# Reading a heavy- and light-chain interface on a small helical DNA-binding protein

The surface in question is mostly helical. On the target, W6, A14, L15, A17, E18, M19, C20, Y24, D25, E26, W30, L49, F52, R53 and M56 lie in helices, while L8, G21, V22 and T23 lie in loops. It is a mixed patch: greasy side chains such as L15, M19, L49 and M56 sit close to acidic ones such as E18, D25 and E26. The target is a DNA-binding protein from Gammaproteobacteria, and the sequence may be one domain of it.

Target sequence: MSKDKWNLDLCGIALFAEMCGVTYDEAAQWAEDGTVPSIQMGCFRMINLARFRDDMDRGKTIFRAGGYGDD

The binder is an antibody Fv, with a heavy-chain and a light-chain variable domain. Residues are numbered sequentially along each chain.

Starting design: VH: QVQLQQPGTELVKPGASVKLSCKASGYTFTNHAIHWVKQRPGQGLEWIGHIFPLYDFINYNEKFKRMATLTVDKSSSTAYMQLSSLTSEDSAVYYCARRGDRGDNYFLYWGQGTSVTVSS VL: EIQMTQTTSSLSASLGDRVTISCRASQDINNYLNWYQQKPDGTVKLLIYYASNLHSGVPSRFSGSGSGTDYSLTISNLEQEDIATYFCQQSLNGIVTFGGGTKLEIK

Computed backbone of the complex, before any changes:
């Protein structure tokens, strides 16, 4: 098994912002208002990166507030 | 110390392709996007796009997506930009850049730039 | 996309002067505005982020101000090393745009 275990099905807000090239506040707003799929895990909100990628692979090109709920 | 290393010059014939490199050091390469920026002589800066190495997540400026291709080699911590079908309008300095830490939205680290000359 | 305009493309001043470089956005960018210095050799570095925050190691004679669509970079007590081109850049969203640059020369 590789030491580089990057099985990030869930992704923190800061890393997601870096990946998308947007501000932290913008990514946080997207998670809060359902523009992107996220999960509340205790006191942390995490991006559901697997679902985000799957939807893009299926051709989703428009992400709007309220498009996702909690996974 | 974060460093982005670029070769200084490339001389290319019209219609050819060139592959520019940006070797990163001093940080975990897969945790940060590499951005590419074009500057024609005496002109401003144009953002070309970015690549996030962990997932090969790529976003292009629409103006450049037909001629620029972004890739990475994670094993060598090197980002690449291939520019195809070059014309004299593509003669420019090309920078790679990385944002600061923790989702900062400014470009803190810059390569020295590669001067590409397309000579007819 | 958000367009950034620096109407002054070149500016001459004397050592010790106070100079102001302007930058205007095509829409309200809520202080998400950065300033960069490009030296004559092509070296680029960050000066100011979020309109007014001075980056670590940048001399205190540099300052940023403005809000909404109108922003300024001010250099007090101009020094020889300040010969450079200065760029603004909006950071409101993921589409990165830069101003056209203002080249500062010393008389």
């Amino acid at each position: 098994m590789s030491k580089d275990k990057w099985n990030l099905d869930l992704c923190g807000i800061a890393l997601f912002a870096e990946m998308c090239g947007v501000t932290y506040d913008e990514a946080a707003q997207w998670a809060e208002d359902g523009t992107v799929p996220s999960i509340q895990m205790g006191c942390f909100r995490m991006i559901n990166l697997a679902r985000f990628r799957d939807d893009m692979d299926r051709g989703k090109t428009i992400f709007r507030a309220g498009g996702y709920g909690d996974d | 110390q974060v460093q982005l290393q670029q070769p200084g010059t490339e001389l290319v014939k019209p219609g050819a392709s060139v592959k520019l490199s940006c070797k990163a050091s001093g940080y975990t390469f897969t945790n940060h996007a590499i951005h590419w920026v074009k500057q024609r002589p005496g002109q401003g800066l144009e953002w070309i796009g970015h690549i996030f190495p962990l997932y090969d997540f790529i976003n292009y400026n629409e103006k450049f997506k037909r001629m620029a291709t972004l890739t990475v080699d994670k094993s060598s911590s090197t980002a690449y930009m291939q520019l195809s079908s070059l014309t004299s309008e593509d003669s420019a300095v090309y920078y790679c850049a990385r944002r600061g830490d923790r989702g900062d939205n400014y470009f803190l680290y810059w390569g020295q730039g590669t001067s590409v000359t397309v000579s007819s | 996309e958000i367009q950034m305009t620096q109407t002054t493309s070149s500016l001459s001043a004397s050592l010790g002067d106070r100079v102001t470089i302007s930058c205007r956005a095509s829409q309200d960018i809520n202080n998400y505005l950065n300033w960069y210095q490009q030296k004559p050799d092509g070296t680029v570095k960050l000066l100011i982020y979020y309109a007014s925050n001075l980056h670590s190691g940048v001399p205190s004679r540099f300052s940023g101000s403005g809000s909404g669509t109108d922003y300024s970079l001010t250099i007090s007590n101009l020094e020889q090393e300040d010969i450079a081109t200065y760029f603004c850049q909006q950071s409101l969203n993921g589409i990165v745009t830069f101003g056209g640059g203002t080249k500062l020369e010393i008389k």

All structures here are computed, and every verdict on binding is likewise a model's estimate of the interface, not a laboratory measurement. For the starting design, the model found no placement on the target that it trusted. Each mutant below is compared with the reference, meaning the best design up to that point.

## 1. Light-chain Y32Q

The light-chain Y32Q mutant scored far above the starting design and became the reference. Position 32 is in CDR-L1. With Y32 there was no reliable placement, so there are no old contacts to compare. With Q32 the model settled on one, in which this side chain made only slight contact with the target's T23 and E26. Glutamine is smaller than tyrosine, polar and not aromatic, which may suit this polar edge better, but such light contacts don't account for so large a gain.

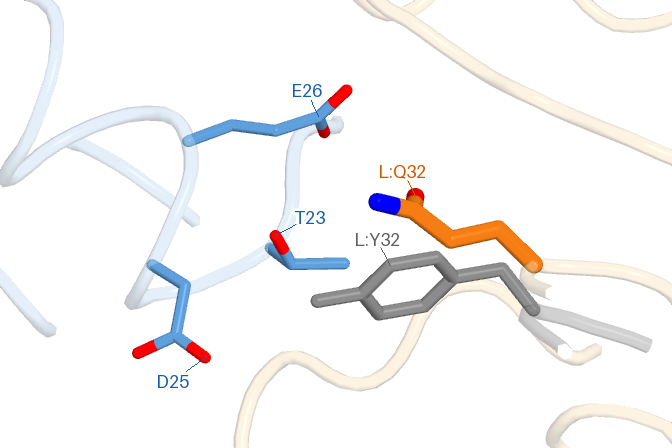
Close-up of light-chain Y32Q, with the old side chain in gray, the new one in orange and target residues T23, D25 and E26 in blue. Here and below, any dashes link polar atoms that lie close in one sampled model; only those that persist from model to model count as bonds in the text.

## 2. Heavy-chain F52L

Predicted affinity fell sharply with heavy-chain F52L, so the reference stayed as it was. In the reference, F52 in CDR-H2 lay against the target's L15, E18 and M19. With L52 the model no longer found a dependable placement. Leucine is still hydrophobic, but it is smaller and lacks the aromatic ring, so it probably fills this spot less well.

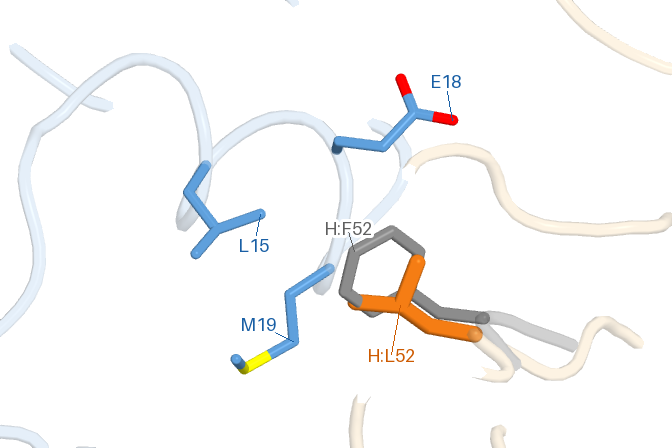
Close-up of heavy-chain F52L near target residues L15, E18 and M19.

## 3. Heavy-chain A33V/Y55N

The heavy-chain A33V/Y55N double mutant scored far below the reference and was dropped. A33, in CDR-H1, made a hydrogen bond to the target's E18 through its own backbone. Y55, in CDR-H2, rested on the target's L8, M19 and L49. Neither contact could be assessed in the mutant, whose placement was not trustworthy. Asparagine offers much less surface to greasy neighbors than tyrosine, and valine adds bulk at position 33. Either could have hurt, and this pair doesn't say which did.

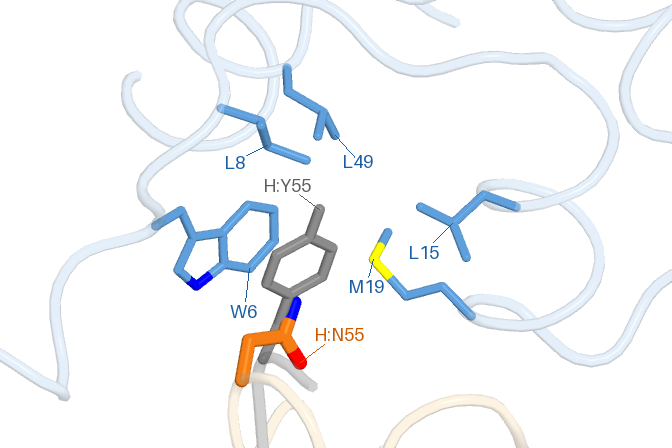
Close-up of heavy-chain Y55N, laid onto the earlier design's pose, with target residues W6, L8, L15, M19 and L49.

## 4. Heavy-chain R99F/R102P

The heavy-chain R99F/R102P mutant was predicted to boost binding, by a clear margin, and became the new reference. Both positions are in CDR-H3. R99 had formed a salt bridge with the target's E18, packed on G21 and hydrogen-bonded to the backbone of V22; F99 kept only the packing on G21. R102 had no lasting contact, whereas P102 settled against the target's A14 and E18.

Other contacts shifted too. Heavy-chain N31 now packed on L15, heavy-chain G103 paired backbone to backbone with Y24, and light-chain Y50 packed on T23, while heavy-chain F57 lost its contact with C20. The new packing may outweigh the lost salt bridge, but the two substitutions came together and can't be credited separately.

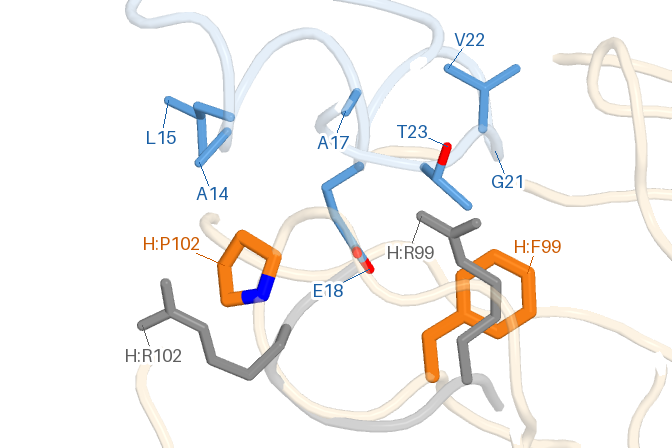
Close-up of heavy-chain R99F and R102P, with target residues A14, L15, A17, E18, G21, V22 and T23.

## 5. Light-chain L92M

Light-chain L92M left predicted affinity about where it was, and the reference was kept. L92, in CDR-L3, packed on the target's E26; M92 only grazed it. Both side chains are uncharged, hydrophobic and similar in size, which probably explains why the exchange mattered so little.

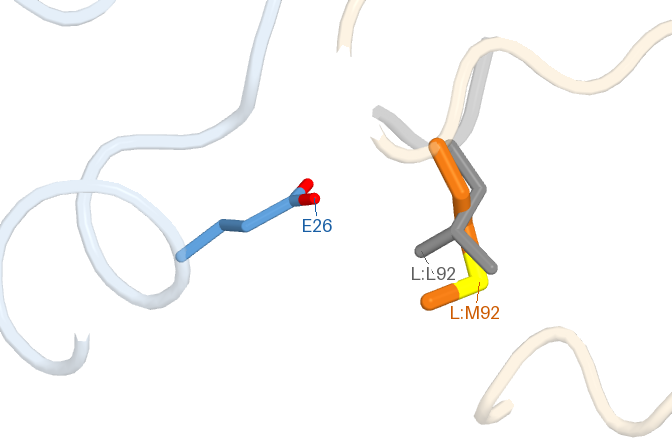
Close-up of light-chain L92M beside target residue E26.

## 6. Heavy-chain N31S

The heavy-chain N31S mutant scored level with the reference, which was retained. N31, in CDR-H1, had packed on the target's L15. The shorter S31 made only marginal contact with L15 and E18. A polar side chain probably gains little from lying against a leucine, so trimming it would cost little.

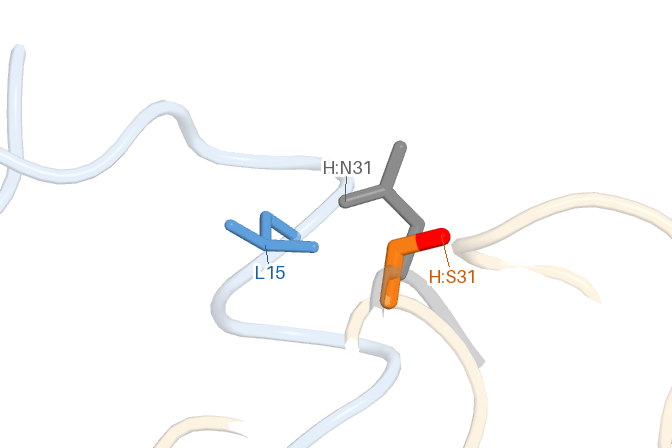
Close-up of heavy-chain N31S near target residue L15.

## 7. Heavy-chain F57W

With heavy-chain F57W, predicted affinity was no higher and no lower in any meaningful way, so the reference stood. F57, in CDR-H2, packed on the target's M19 and M56. W57 kept both contacts and added the target's own F52. Tryptophan is also large and aromatic, so it plausibly does the same job here, though the extra contact brought no predicted gain.

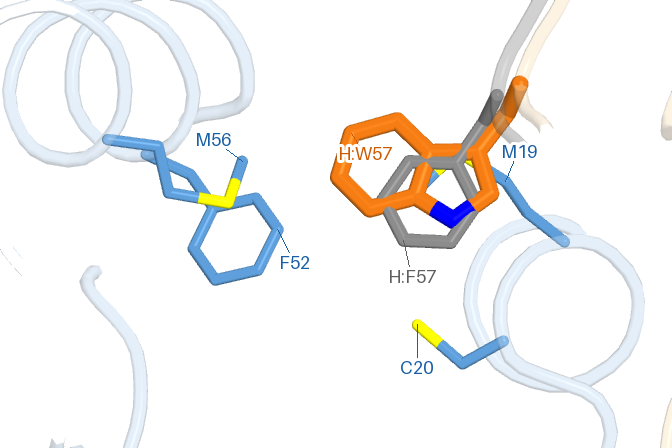
Close-up of heavy-chain F57W among target residues M19, C20, F52 and M56.

## 8. Heavy-chain F52I/G103A

The heavy-chain F52I/G103A mutant was predicted to diminish binding severely, and the reference was unchanged. F52 had packed on the target's L15, E18 and M19, and G103, in CDR-H3, had paired backbone to backbone with Y24. The mutant gave no placement worth trusting. As with F52L, the ring at position 52 was replaced by a smaller aliphatic group, which is a likely source of trouble. The added methyl at position 103 may have contributed, and this mutant can't separate the two.

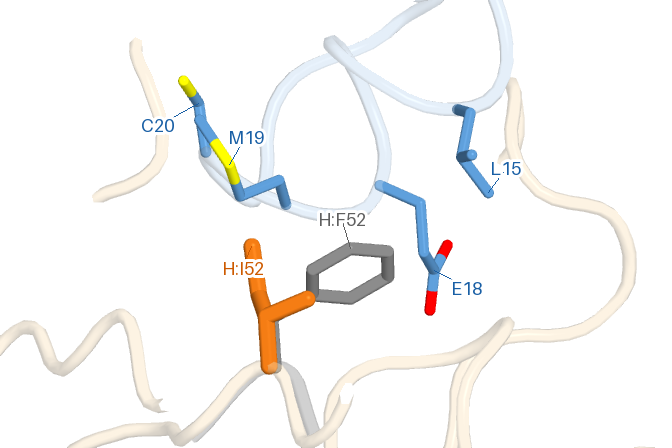
Close-up of heavy-chain F52I, laid onto the earlier design's pose, with target residues L15, E18, M19 and C20.

## 9. Heavy-chain G103F

Heavy-chain G103F alone scored far below the reference and was not carried forward. G103 met the target's Y24 through a backbone-to-backbone hydrogen bond, and with F103 the model lost its confident placement. Glycine has no side chain, so the likeliest explanation is that a large aromatic group doesn't fit where the two backbones come this close.

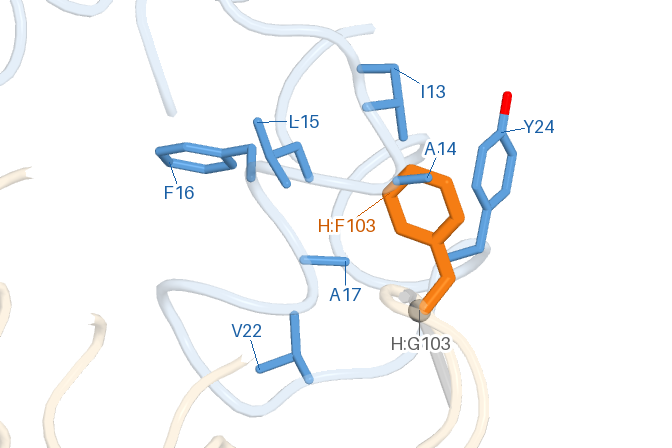
Close-up of heavy-chain G103F, laid onto the earlier design's pose, with target residues I13, A14, L15, F16, A17, V22 and Y24.

## 10. Heavy-chain N59E

Predicted affinity dropped steeply with heavy-chain N59E, and the reference held. N59, in CDR-H2, had only a faint contact with the target's C20, and the mutant had no reliable placement. Losing so slight a contact doesn't explain a fall this large. The new negative charge is the obvious suspect, since the target surface already carries several acidic residues, but that is only an inference.

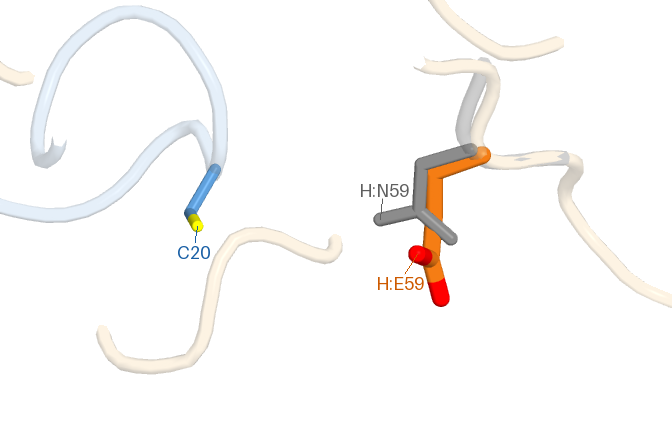
Close-up of heavy-chain N59E, laid onto the earlier design's pose, with target residue C20.

## 11. Heavy-chain A33K

Heavy-chain A33K was predicted to weaken binding greatly, so the reference was kept. A33 reached the target's E18 through a backbone hydrogen bond, and the K33 mutant had no dependable placement. On charge alone, lysine near a glutamate might look attractive. Its length is the more likely problem, because alanine's small side chain lets the backbone sit close to the target.

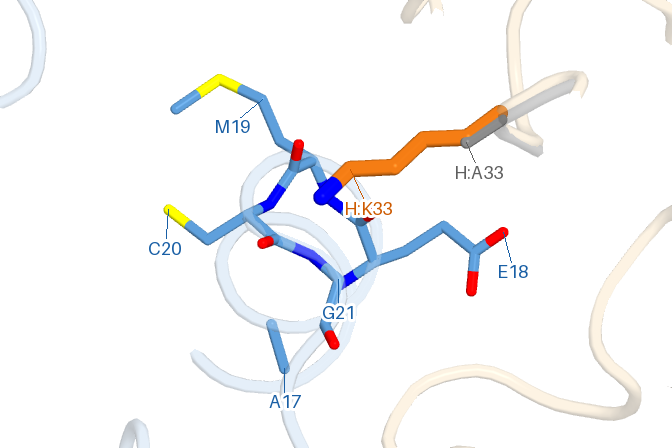
Close-up of heavy-chain A33K, laid onto the earlier design's pose, with target residues A17, E18, M19, C20 and G21.

## 12. Heavy-chain Y55N/light-chain G94S

The mutant combining heavy-chain Y55N with light-chain G94S scored far below the reference and was set aside. Y55 packed on the target's L49, while G94, in CDR-L3, lightly touched C20, G21 and V22. No trustworthy placement remained afterward. Swapping a large aromatic residue for a small polar one beside a leucine is a plausible cause, but Y55N was again paired with another substitution, so the blame can't be assigned.

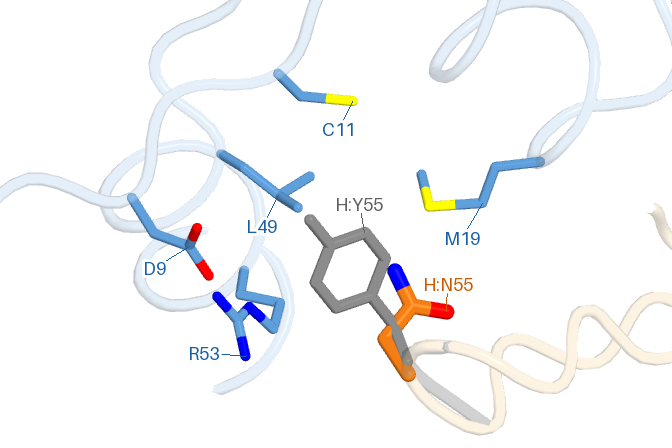
Close-up of heavy-chain Y55N, laid onto the earlier design's pose, with target residues D9, C11, M19, L49 and R53.

## 13. Heavy-chain P102N/light-chain Q32Y

Combining heavy-chain P102N with light-chain Q32Y sent predicted affinity far lower, and the reference remained. P102 had packed on the target's A14 and E18, and Q32 on T23; the mutant lost its reliable placement. Q32Y restored the starting residue, the one that had fared so much worse than glutamine in the first comparison. P102N swapped a compact nonpolar residue for a polar one. Either change could be responsible.

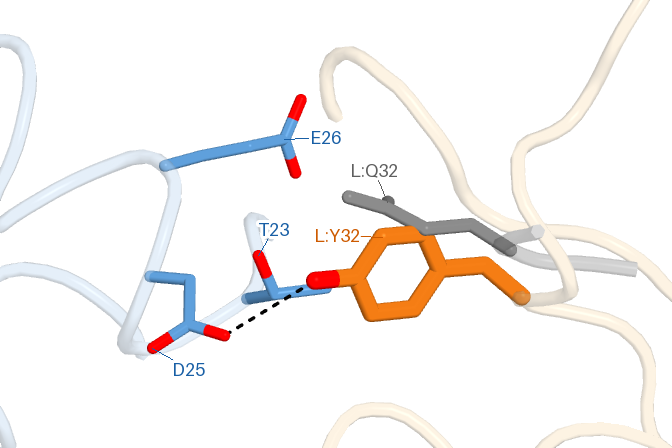
Close-up of light-chain Q32Y near target residues T23, D25 and E26.

## 14. Heavy-chain F57H/N105H

The heavy-chain F57H/N105H mutant scored far below the reference, which stayed in place. F57 packed on the target's M19 and M56, and N105, in CDR-H3, packed on T23. Neither contact survived in a placement the model trusted. Histidine is aromatic but more polar than phenylalanine or tryptophan, so it may suit the two methionines poorly. The added bulk at position 105 is an equally open explanation.

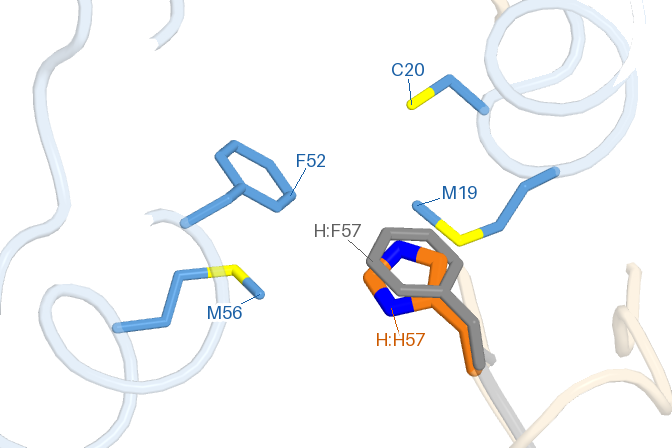
Close-up of heavy-chain F57H, laid onto the earlier design's pose, with target residues M19, C20, F52 and M56.

## 15. Heavy-chain N105G/light-chain S91G

Predicted affinity rose clearly with heavy-chain N105G plus light-chain S91G, and this mutant became the reference. N105 had packed on the target's T23, which G105 only brushed. S91, in CDR-L3, had lightly touched G21; G91 lightly touched G21, V22 and E26.

The gains appeared elsewhere. Heavy-chain F99 now packed on E18, the backbone of heavy-chain G103 hydrogen-bonded to E18, and light-chain Q32 hydrogen-bonded to T23, while light-chain Y50 lost its packing on T23. Removing two side chains may have let the loops settle closer, but the share of each glycine is unknown.

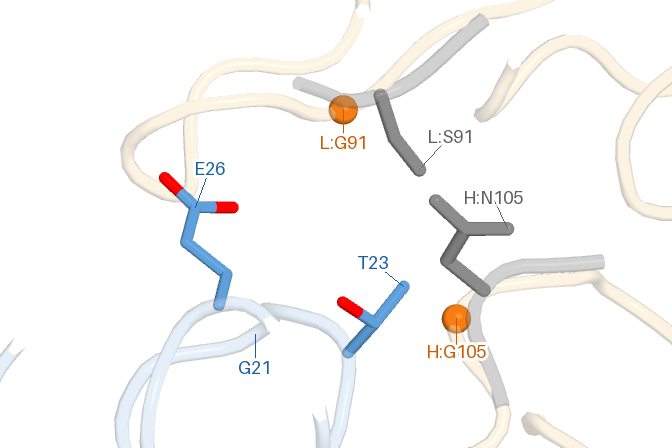
Close-up of heavy-chain N105G and light-chain S91G, with target residues G21, T23 and E26.

## 16. Heavy-chain L54E

Heavy-chain L54E made no real difference to the predicted affinity, and the reference was kept. L54, in CDR-H2, had barely met the target's L15, and E54 had no lasting contact at all. A side chain that contributes so little can probably be exchanged cheaply, even for a charged one.

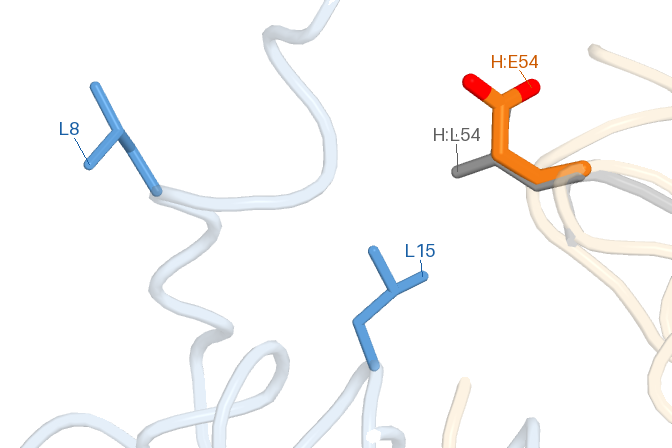
Close-up of heavy-chain L54E near target residues L8 and L15.

## The best design and what this target wants

The best design overall was the heavy-chain N105G/light-chain S91G mutant, which also carried heavy-chain R99F/R102P and light-chain Y32Q. It scored far above the starting design, and the model had moderate confidence in its interface.

Final design: VH: QVQLQQPGTELVKPGASVKLSCKASGYTFTNHAIHWVKQRPGQGLEWIGHIFPLYDFINYNEKFKRMATLTVDKSSSTAYMQLSSLTSEDSAVYYCARFGDPGDGYFLYWGQGTSVTVSS VL: EIQMTQTTSSLSASLGDRVTISCRASQDINNQLNWYQQKPDGTVKLLIYYASNLHSGVPSRFSGSGSGTDYSLTISNLEQEDIATYFCQQGLNGIVTFGGGTKLEIK

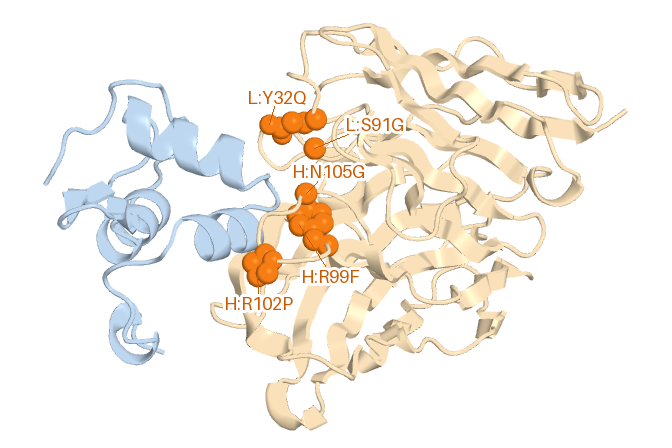
The whole final complex, with the target in pale blue, the binder in pale orange and the side chains that differ from the start as orange spheres.

The predictions favor a heavy-chain CDR-H2 that presents aromatic side chains to the target's greasy patch. F52 is the clearest case: leucine alone failed there, and isoleucine failed in a pair. F57 packs on M19 and M56 and accepted tryptophan, while histidine appeared only in a losing pair. Y55 packs on W6, M19 and L49, and both mutants with asparagine there did badly, though never on its own. H50, which hydrogen-bonds to the backbone of M19 and packs on C20, was never varied.

Where the binder's backbone meets the target, the predictions favor small residues. Heavy-chain A33 did not tolerate lysine, and valine failed alongside Y55N. Heavy-chain G103 did not tolerate phenylalanine, and alanine failed alongside F52I. In the rest of CDR-H3, F99 and P102 together beat two arginines, so a salt bridge to E18 does not appear essential.

On the light chain, glutamine at position 32 is favored over tyrosine, next to T23. The glycines at heavy-chain 105 and light-chain 91 helped as a pair. Heavy-chain N31 and L54 and light-chain L92 look permissive for the changes tried. The main things to avoid are bulk at heavy-chain 33 and 103, loss of the aromatic ring at heavy-chain 52, and a negative charge at heavy-chain 59.